# Designing an antibody against a Burkholderia cupin

The target is a cupin protein from Burkholderia, or possibly one domain of it. The site is a patch of strands and adjoining loops, and the binder is an antibody Fv, made of heavy-chain and light-chain variable domains. Every structure and binding change here comes from a computational model, not an experiment.

Target sequence: MGAAAGHDAHRPKSIAAGVAPKKMLPFIVRPPHDFAASTFREHDGEEFLFVHKGRIEIEFPNETVQLKAGDSVYFNALIPHRTRSLGTTQAEILVIVSHED

Starting antibody: VH: DVQLQESGPSLVKPSQTLSLTCSVTGDSIENEPWSWIRKFPGNRLEYMGYVYLAGLAYYNPSLKSRISITRDTSKNQYYLDLNSVTTEDTATYYCANLERNYWGQGTLVTVSA VL: DIVLTQSPATLSVTPGNSVSLSCRASQSVKTNLHWYQQKSHESPRLLIKAASQSVSGIPSRFSGSGSGTDFTLSINSVETEDFGMYFCQQTSNVLITFGGGTKLEIK

The two are predicted to dock like this:
Amino acid sequence: MGAAAGHDAHRPKSIAAGVAPKKMLPFIVRPPHDFAASTFREHDGEEFLFVHKGRIEIEFPNETVQLKAGDSVYFNALIPHRTRSLGTTQAEILVIVSHED
Amino acid sequence: DVQLQESGPSLVKPSQTLSLTCSVTGDSIENEPWSWIRKFPGNRLEYMGYVYLAGLAYYNPSLKSRISITRDTSKNQYYLDLNSVTTEDTATYYCANLERNYWGQGTLVTVSA
Amino acid sequence: DIVLTQSPATLSVTPGNSVSLSCRASQSVKTNLHWYQQKSHESPRLLIKAASQSVSGIPSRFSGSGSGTDFTLSINSVETEDFGMYFCQQTSNVLITFGGGTKLEIK
């Protein structure tokens, strides 16, 4: 009945943990609904993003892109970017970032 | 009831490294940016940078040669290291998660001979 | 860097009166402008997000307006607990910056 644990059961930290060395770093991310809460990121490497659940909006400096479940995007992660969930559903996205040596 | 608590020395000598820890309780450090911000005497606030995901970091360009922000998810902590400090680094240091509006209480670090 | 200029530096007001605080950005930040209150020995407290959006738990006497480069925080009928420092913050790019602050004090 699920009353026992709970503290990490519903919030995984990493996908495919235990595979090393890694060139691709996968994560599950749950973007906030409000860009006011979201801040821009930039980092070395490339990023692949796949929408598993819900809808999102990604803001780049000169472009905003909306994605729904099943959609993906691939970009240079040095381009500033931030994401938010759209609608009432908390979006869940798979984010894979490249690992540089 | 998420809490962020800064810890570390309150007095550091010039040329040394200022090292602080942010301990997070009530939630795990997640796939979100975790930041350091400082407030100088005279009420000027400066964003220092963040650590994100598996250790991806962003640093304020004004600090980038001296700063390192890292994390240890097994301890649910993240860290600030600021090298080669001078008296101009005297400030109250805050850890924060700006996206969730979480702030630590701040810790005053004085840099003095 | 995006520079945020707050004015006035100090604003003296009698409780019960209303005030407006200004924040001007050196380039457009669209609506990525947030307002914080900070009292002595406390951490910053978010009052208004995204120029004009309310924050849960913040009294309705606080409101914000503006977009682009000119922003205003308004406090209707100032109360004694409102005295302290007020900062604007922009998040329109990865380097977050803050204004120099306005001190709100009792007249």
């Amino acid at each position: 009945m699920g009353a026992a644990a709970g503290h990490d059961a519903h919030r995984p930290k990493s996908i495919a943990a235990g595979v090393a060395p890694k060139k691709m770093l996968p994560f599950i991310v749950r973007p906030p609904h409000d860009f006011a809460a979201s801040t821009f990121r930039e980092h070395d490497g490339e990023e692949f993003l796949f929408v598993h659940k819900g809808r999102i909006e990604i803001e780049f400096p000169n472009e905003t892109v909306q994605l729904k479940a099943g959609d993906s995007v691939y970009f240079n992660a040095l381009i500033p970017h931030r994401t938010r969930s759209l609608g009432t559903t908390q979006a869940e996205i798979l984010v894979i970032v490249s690992h540089e040596d | 009831d998420v809490q962020l608590q800064e810890s570390g020395p309150s007095l550091v000598k010039p040329s040394q490294t200022l090292s602080l820890t942010c301990s997070v309780t009530g939630d795990s450090i997640e796939n979100e940016p975790w930041s350091w911000i400082r407030k100088f005497p005279g009420n000027r606030l400066e964003y220092m940078g963040y650590v994100y995901l598996a250790g991806l970091a962003y640093y304020n360009p004004s600090l980038k040669s001296r700063i390192s922000i890292t994390r240890d998810t097994s301890k649910n902590q993240y860290y600030l290291d600021l090298n080669s400090v001078t008296t101009e680094d005297t400030a109250t240091y805050y850890c924060a998660n700006l996206e969730r509006n979480y702030w630590g209480q701040g810790t005053l670090v004085t840099v003095s001979a | 860097d995006i520079v945020l200029t707050q004015s006035p530096a100090t604003l003296s007001v009698t409780p019960g009166n209303s005030v407006s605080l200004s924040c001007r950005a050196s380039q457009s930040v669209k609506t990525n402008l947030h307002w914080y209150q900070q009292k002595s020995h406390e951490s910053p407290r978010l009052l208004i997000k995204a120029a004009s959006q309310s924050v849960s738990g913040i009294p309705s006497r606080f409101s914000g307006s503006g977009s682009g480069t000119d922003f205003t925080l308004s406090i209707n009928s100032v109360e004694t607990e409102d005295f302290g420092m007020y900062f604007c913050q922009q998040t329109s790019n990865v380097l977050i910056t803050f204004g120099g602050g306005t001190k709100l004090e009792i007249k």

Residues are numbered sequentially along each chain, not by an antibody convention. Each variant is built on the current lead and compared with it, beginning with the starting antibody.

1. The first variant is heavy-chain E32D/light-chain Q53N. Glu32 has no stable target contact, and Gln53 grazes the target's Asp34. How is binding affected? Prediction: it isn't, really. Asp32 makes no lasting contact and Asn53 still only grazes Asp34, so shortening these side chains seems to change little. Neither swap is kept.

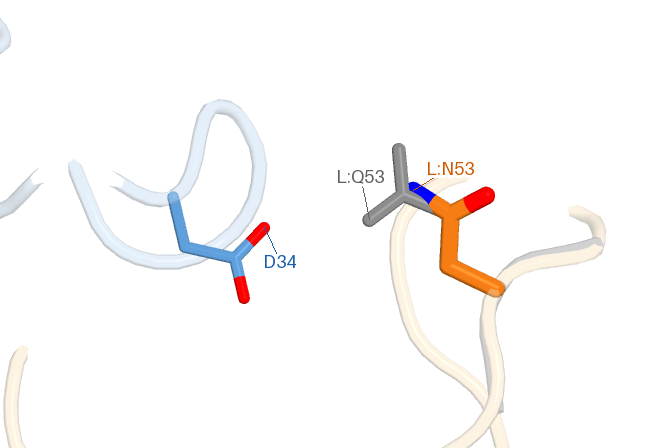
Light-chain Q53N beside the target's Asp34, with the old side chain gray, the new one orange and target residues blue, as in all the close-ups. These views use one predicted model apiece and draw its polar contacts as dashes; the text goes by what most predictions agree on, which may be fewer bonds.

2. Light-chain Q53M replaces that same glutamine at the fringe of the target's Asp34. Is it affinity-enhancing, affinity-reducing or affinity-neutral? Prediction: affinity-neutral. Methionine finds no stable partner, and the faint contact it gives up was probably worth little. Gln53 stays.

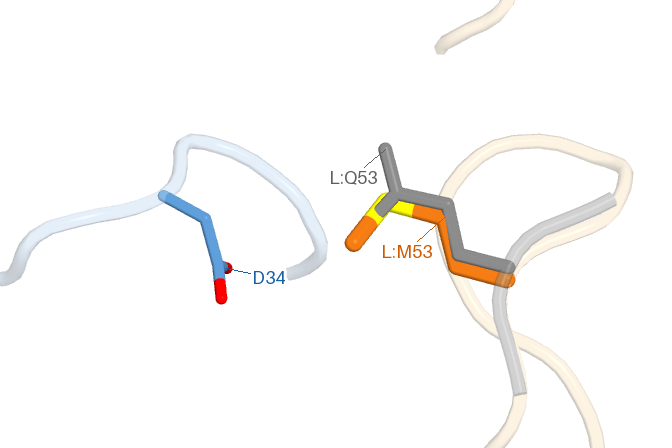
Light-chain Q53M and the target's Asp34.

3. Heavy-chain N31Q lengthens a CDR-H1 residue that rests against the target's Phe27 and hydrogen-bonds to the Ile28 backbone. Is binding gained or reduced? Prediction: neither; it's about the same. Glutamine keeps the hydrogen bond and trades Phe27 for the target's Lys13. With contacts elsewhere both made and broken, this looks like an even exchange, and the lead stands.

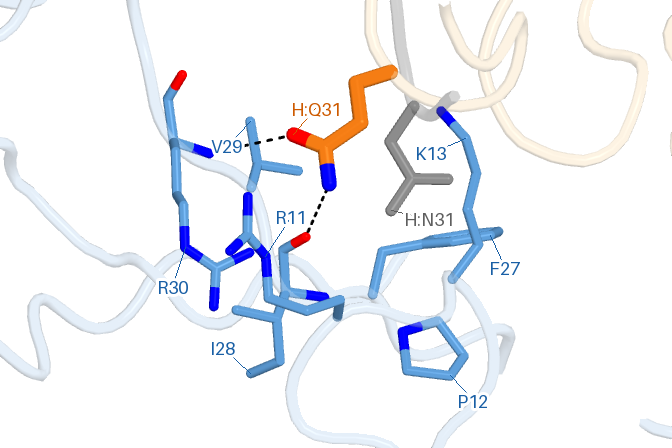
Heavy-chain N31Q near the target's Lys13, Phe27 and Ile28.

4. Heavy-chain S28Q alters a serine with no lasting hold on the target. Is it positive, negative or null for affinity? Prediction: null, most likely. Glutamine reaches the target's Arg11, but light-chain Lys30 loses its salt bridge to the target's Glu59, perhaps offsetting any benefit. The swap is dropped.

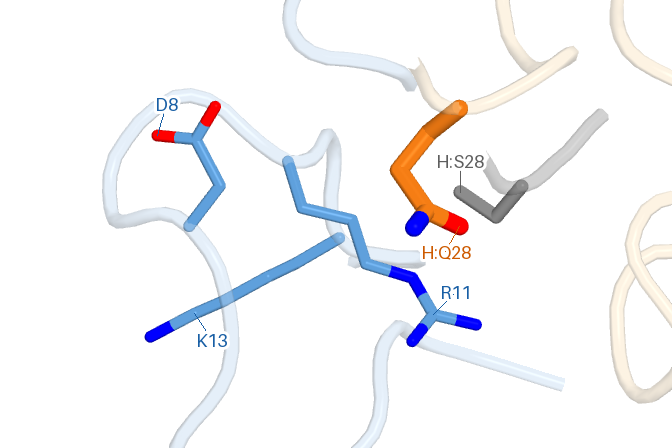
Heavy-chain S28Q with the target's Asp8, Arg11 and Lys13.

5. Heavy-chain R100K changes a CDR-H3 arginine that has no stable target contact in the current lead. Is it tolerated without loss of affinity? Prediction: yes, with affinity essentially unchanged. Lysine keeps the charge and likewise stays unengaged, which may explain the indifference despite some rearranged contacts elsewhere. Arg100 stays.

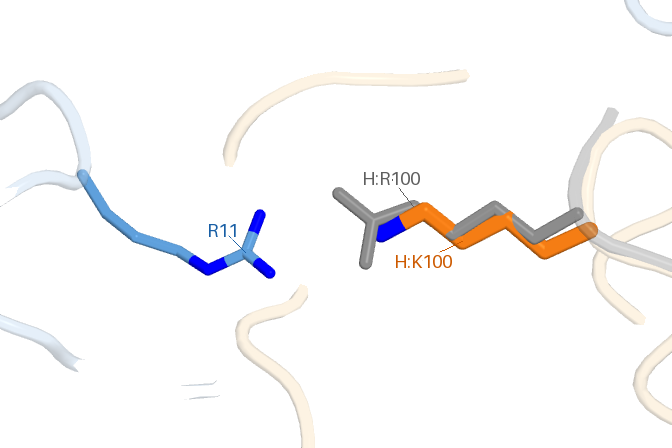
Heavy-chain R100K and the target's Arg11.

6. Light-chain Q53R returns to the CDR-L2 glutamine that brushes the target's Asp34. How does binding respond? Prediction: positively. Arginine forms a salt bridge with Asp34, which light-chain Lys49 also pairs with. A long, positive side chain apparently exploits this carboxylate in a way that neutral Gln, Asn and Met cannot. This variant becomes the current lead.

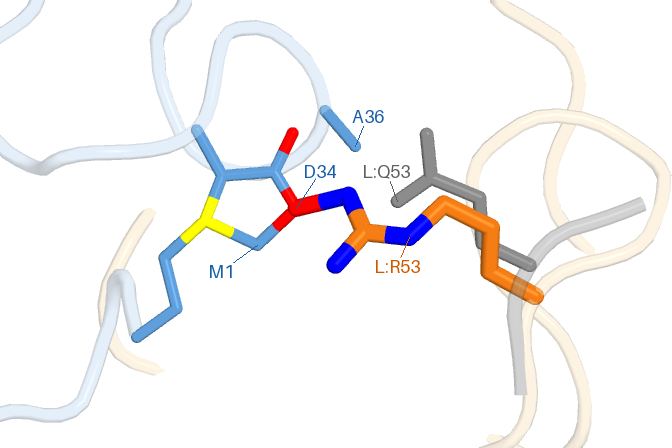
Light-chain Q53R with the target's Asp34 and Ala36.

7. Heavy-chain N31R replaces the asparagine lying against the target's Phe27 and bonded to the Ile28 backbone. Does it enhance affinity, reduce it or leave it alone? Prediction: affinity-reducing. Arginine keeps the bond and leans on the target's Ile28 and Val29, but the antibody shifts, and heavy-chain Glu99 loses its hydrogen bonds to the target's Thr39. Accommodating so large a side chain may cost more than it earns. Asn31 stays.

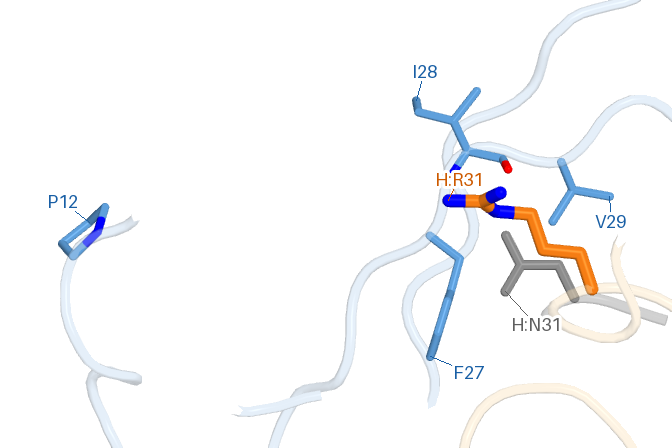
Heavy-chain N31R near the target's Phe27, Ile28 and Val29.

8. Heavy-chain N31T/E99D pairs another swap at that Phe27 and Ile28 contact with one in CDR-H3. Glu99 lies along the target's Ala37 to Thr39, hydrogen-bonding to Thr39 and forming a salt bridge with Arg41. Is binding gained or reduced? Prediction: gained. The antibody settles differently, with Thr31 against the target's Phe27 and Val29. Asp99 keeps the Arg41 bridge, touches Phe35 and hydrogen-bonds to Ser38, while the backbones of heavy-chain Leu98 and Asp99 bond to those of the target's Ala37 and Ala36. A shorter acid may let the loops draw together, but neither swap is tested alone, so the credit can't be divided. Both join the lead.

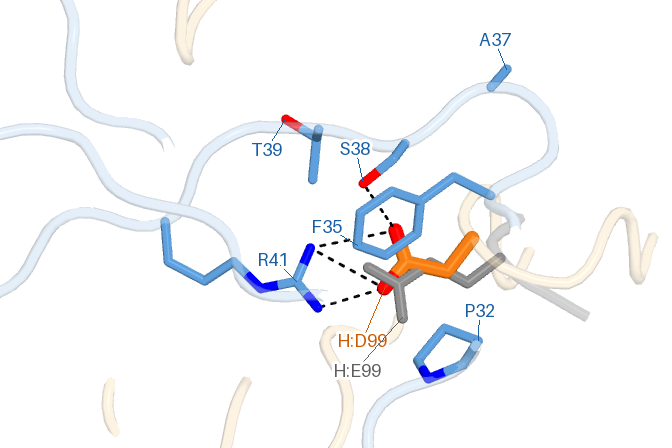
Heavy-chain E99D with the target's Phe35, Ala37, Ser38, Thr39 and Arg41.

9. Heavy-chain P33A trims a proline that sits against the target's Thr39 and Arg41. Does it rate as positive, negative or null? Prediction: null, most likely. Alanine still meets Arg41 and lets go of Thr39, suggesting that the ring adds little. The lead keeps Pro33.

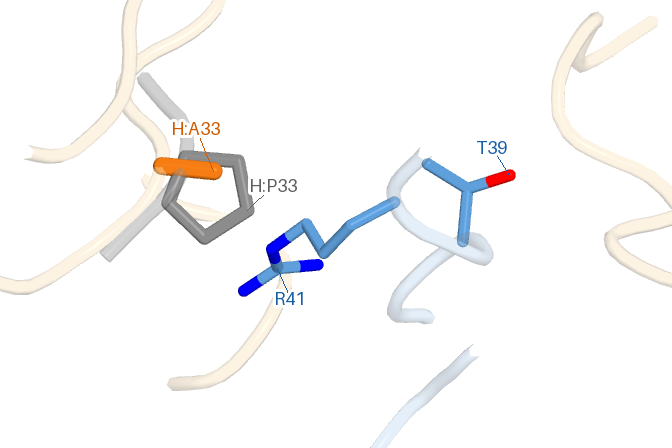
Heavy-chain P33A beside the target's Thr39 and Arg41.

10. Light-chain N32D alters a CDR-L1 asparagine that hydrogen-bonds to the target's Arg82. Is it tolerated without loss of affinity? Prediction: yes, and affinity even improves. Aspartate turns that bond into a salt bridge with almost no change in shape, which seems to outweigh the like charge of the target's nearby Glu59. Heavy-chain Asp99 also moves its hydrogen bond from the target's Ser38 to Thr39. This is the new lead.

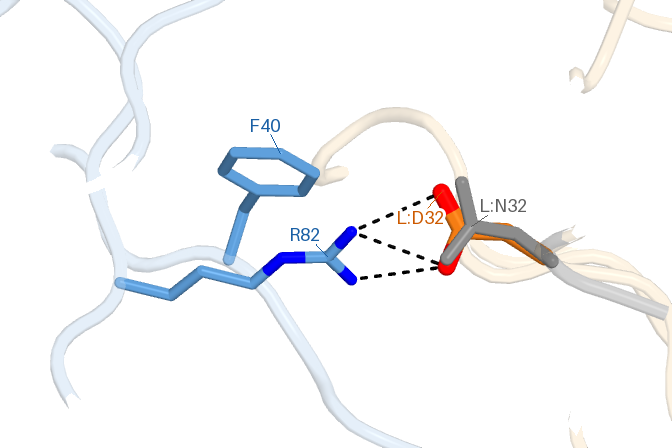
Light-chain N32D with the target's Phe40 and Arg82.

11. Next is heavy-chain L98E/light-chain K49M. Leu98 touches the target's Thr39 and shares a backbone hydrogen bond with Ala37. Lys49, a framework residue, forms a salt bridge with the target's Asp34, bonds to the Phe35 backbone and contacts Ala36. How is binding affected? Prediction: negatively. Glu98 has no stable contact, Met49 keeps only Ala36, and heavy-chain Asp99 loses its backbone bond. Either swap could be loosening the grip on this target loop, and both are discarded.

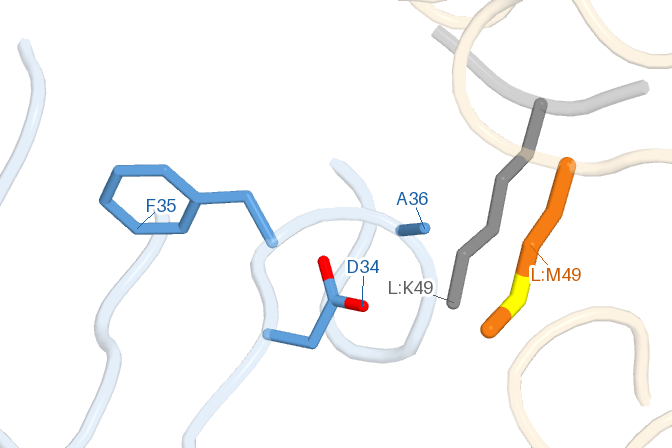
Light-chain K49M along the target's Asp34, Phe35 and Ala36.

12. Heavy-chain L53F enlarges a CDR-H2 leucine nestled against the target's Phe27 and Val97. Is it affinity-enhancing, affinity-reducing or affinity-neutral? Prediction: affinity-reducing. Phenylalanine keeps both partners and adds the target's Val95, while light-chain Lys49 loses its bond to the target's Phe35 backbone. The contacts don't clearly explain the drop, though the rigid ring may fit less comfortably. Leu53 stays.

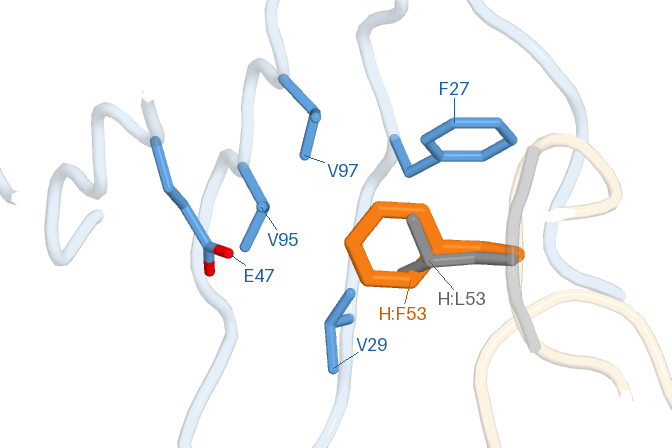
Heavy-chain L53F among the target's Phe27, Val95 and Val97.

13. Heavy-chain Y52R/L56F makes two swaps in CDR-H2, where Tyr52 lies against the target's Arg41 and His43, and Leu56 against His43 and Val97. Is binding gained or reduced? Prediction: neither; it's roughly unchanged. Phe56 preserves leucine's contacts, while Arg52 leaves His43 and sets its positive charge beside Arg41. The swaps could each be harmless or could cancel out, and neither is kept.

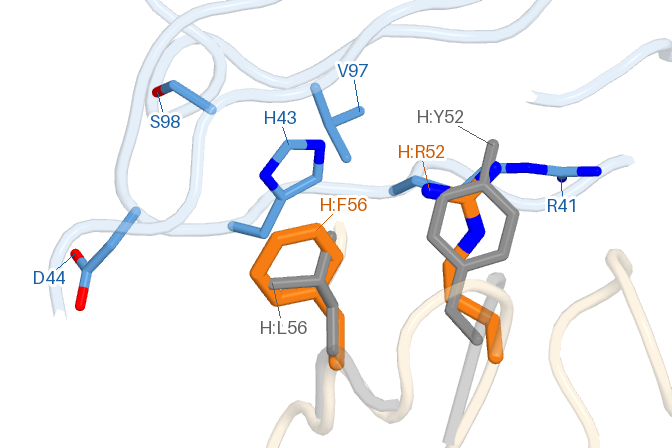
Heavy-chain Y52R/L56F with the target's Arg41, His43 and Val97.

14. Heavy-chain R100L replaces the CDR-H3 arginine, which in the current lead rests on the target's Pro32. Is it positive, negative or null for affinity? Prediction: strongly negative, most likely. The model cannot place this variant on the target with confidence, so there are no new contacts to interpret. Arginine may be helping to position the loop, and it stays.

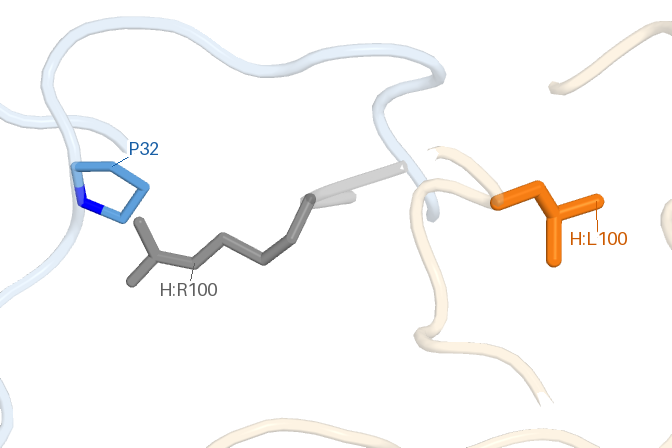
Heavy-chain R100L laid onto the current lead's pose, beside the target's Pro32.

15. Heavy-chain R100K is tried again, now on a lead whose Arg100 meets the target's Pro32. Is it tolerated without loss of affinity? Prediction: no, a great deal is lost. Lysine holds no stable contact, and heavy-chain Leu98 loses both its backbone bond to the target's Ala37 and its contact with Thr39. Charge alone seems insufficient. The same swap is neutral in variant 5, so arginine probably matters only once CDR-H3 has settled into its new position. It is retained.

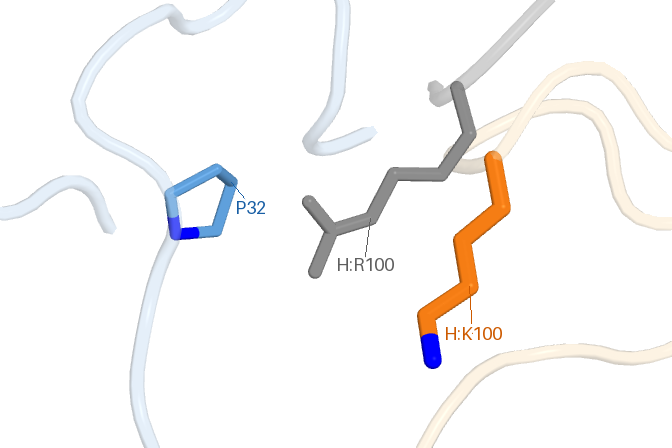
Heavy-chain R100K and the target's Pro32.

The best design overall is variant 10, carrying heavy-chain N31T/E99D and light-chain N32D/Q53R. It is predicted to bind far better than the starting antibody, with a confidently modelled interface.

Final antibody: VH: DVQLQESGPSLVKPSQTLSLTCSVTGDSIETEPWSWIRKFPGNRLEYMGYVYLAGLAYYNPSLKSRISITRDTSKNQYYLDLNSVTTEDTATYYCANLDRNYWGQGTLVTVSA VL: DIVLTQSPATLSVTPGNSVSLSCRASQSVKTDLHWYQQKSHESPRLLIKAASRSVSGIPSRFSGSGSGTDFTLSINSVETEDFGMYFCQQTSNVLITFGGGTKLEIK

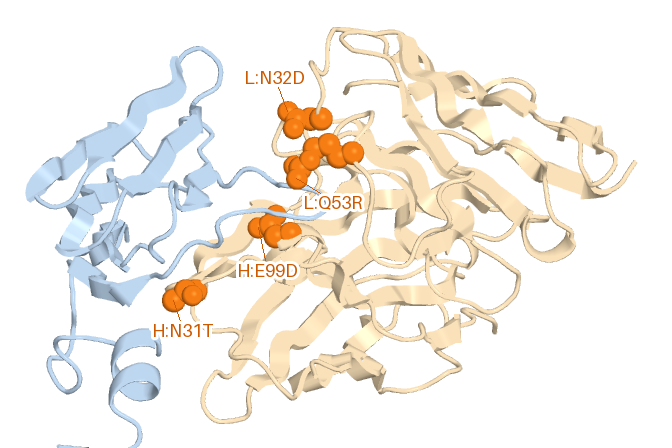
The final complex, with the target pale blue, the antibody pale orange and the side chains that differ from the start as orange spheres.

So what does this target want? The predictions favor matched charges: light-chain Arg53 alongside Lys49 at the target's Asp34, light-chain Asp32 at its Arg82, and an acid at heavy-chain 99 facing its Arg41. They favor CDR-H3 lying backbone to backbone with the target's Ala36 and Ala37, using heavy-chain Leu98 and Asp99, with Arg100 against the target's Pro32. On the hydrophobic strands around the target's Phe27, Val29 and Val97, they favor modest side chains such as heavy-chain Leu53 and Thr31, although threonine's benefit is only seen together with Asp99.

The predictions argue against arginine at heavy-chain 31, phenylalanine at heavy-chain 53, replacing heavy-chain Leu98 and light-chain Lys49 together, and above all exchanging heavy-chain Arg100 for leucine or lysine in the final design. A swap that looks harmless early deserves another check once the pose has moved.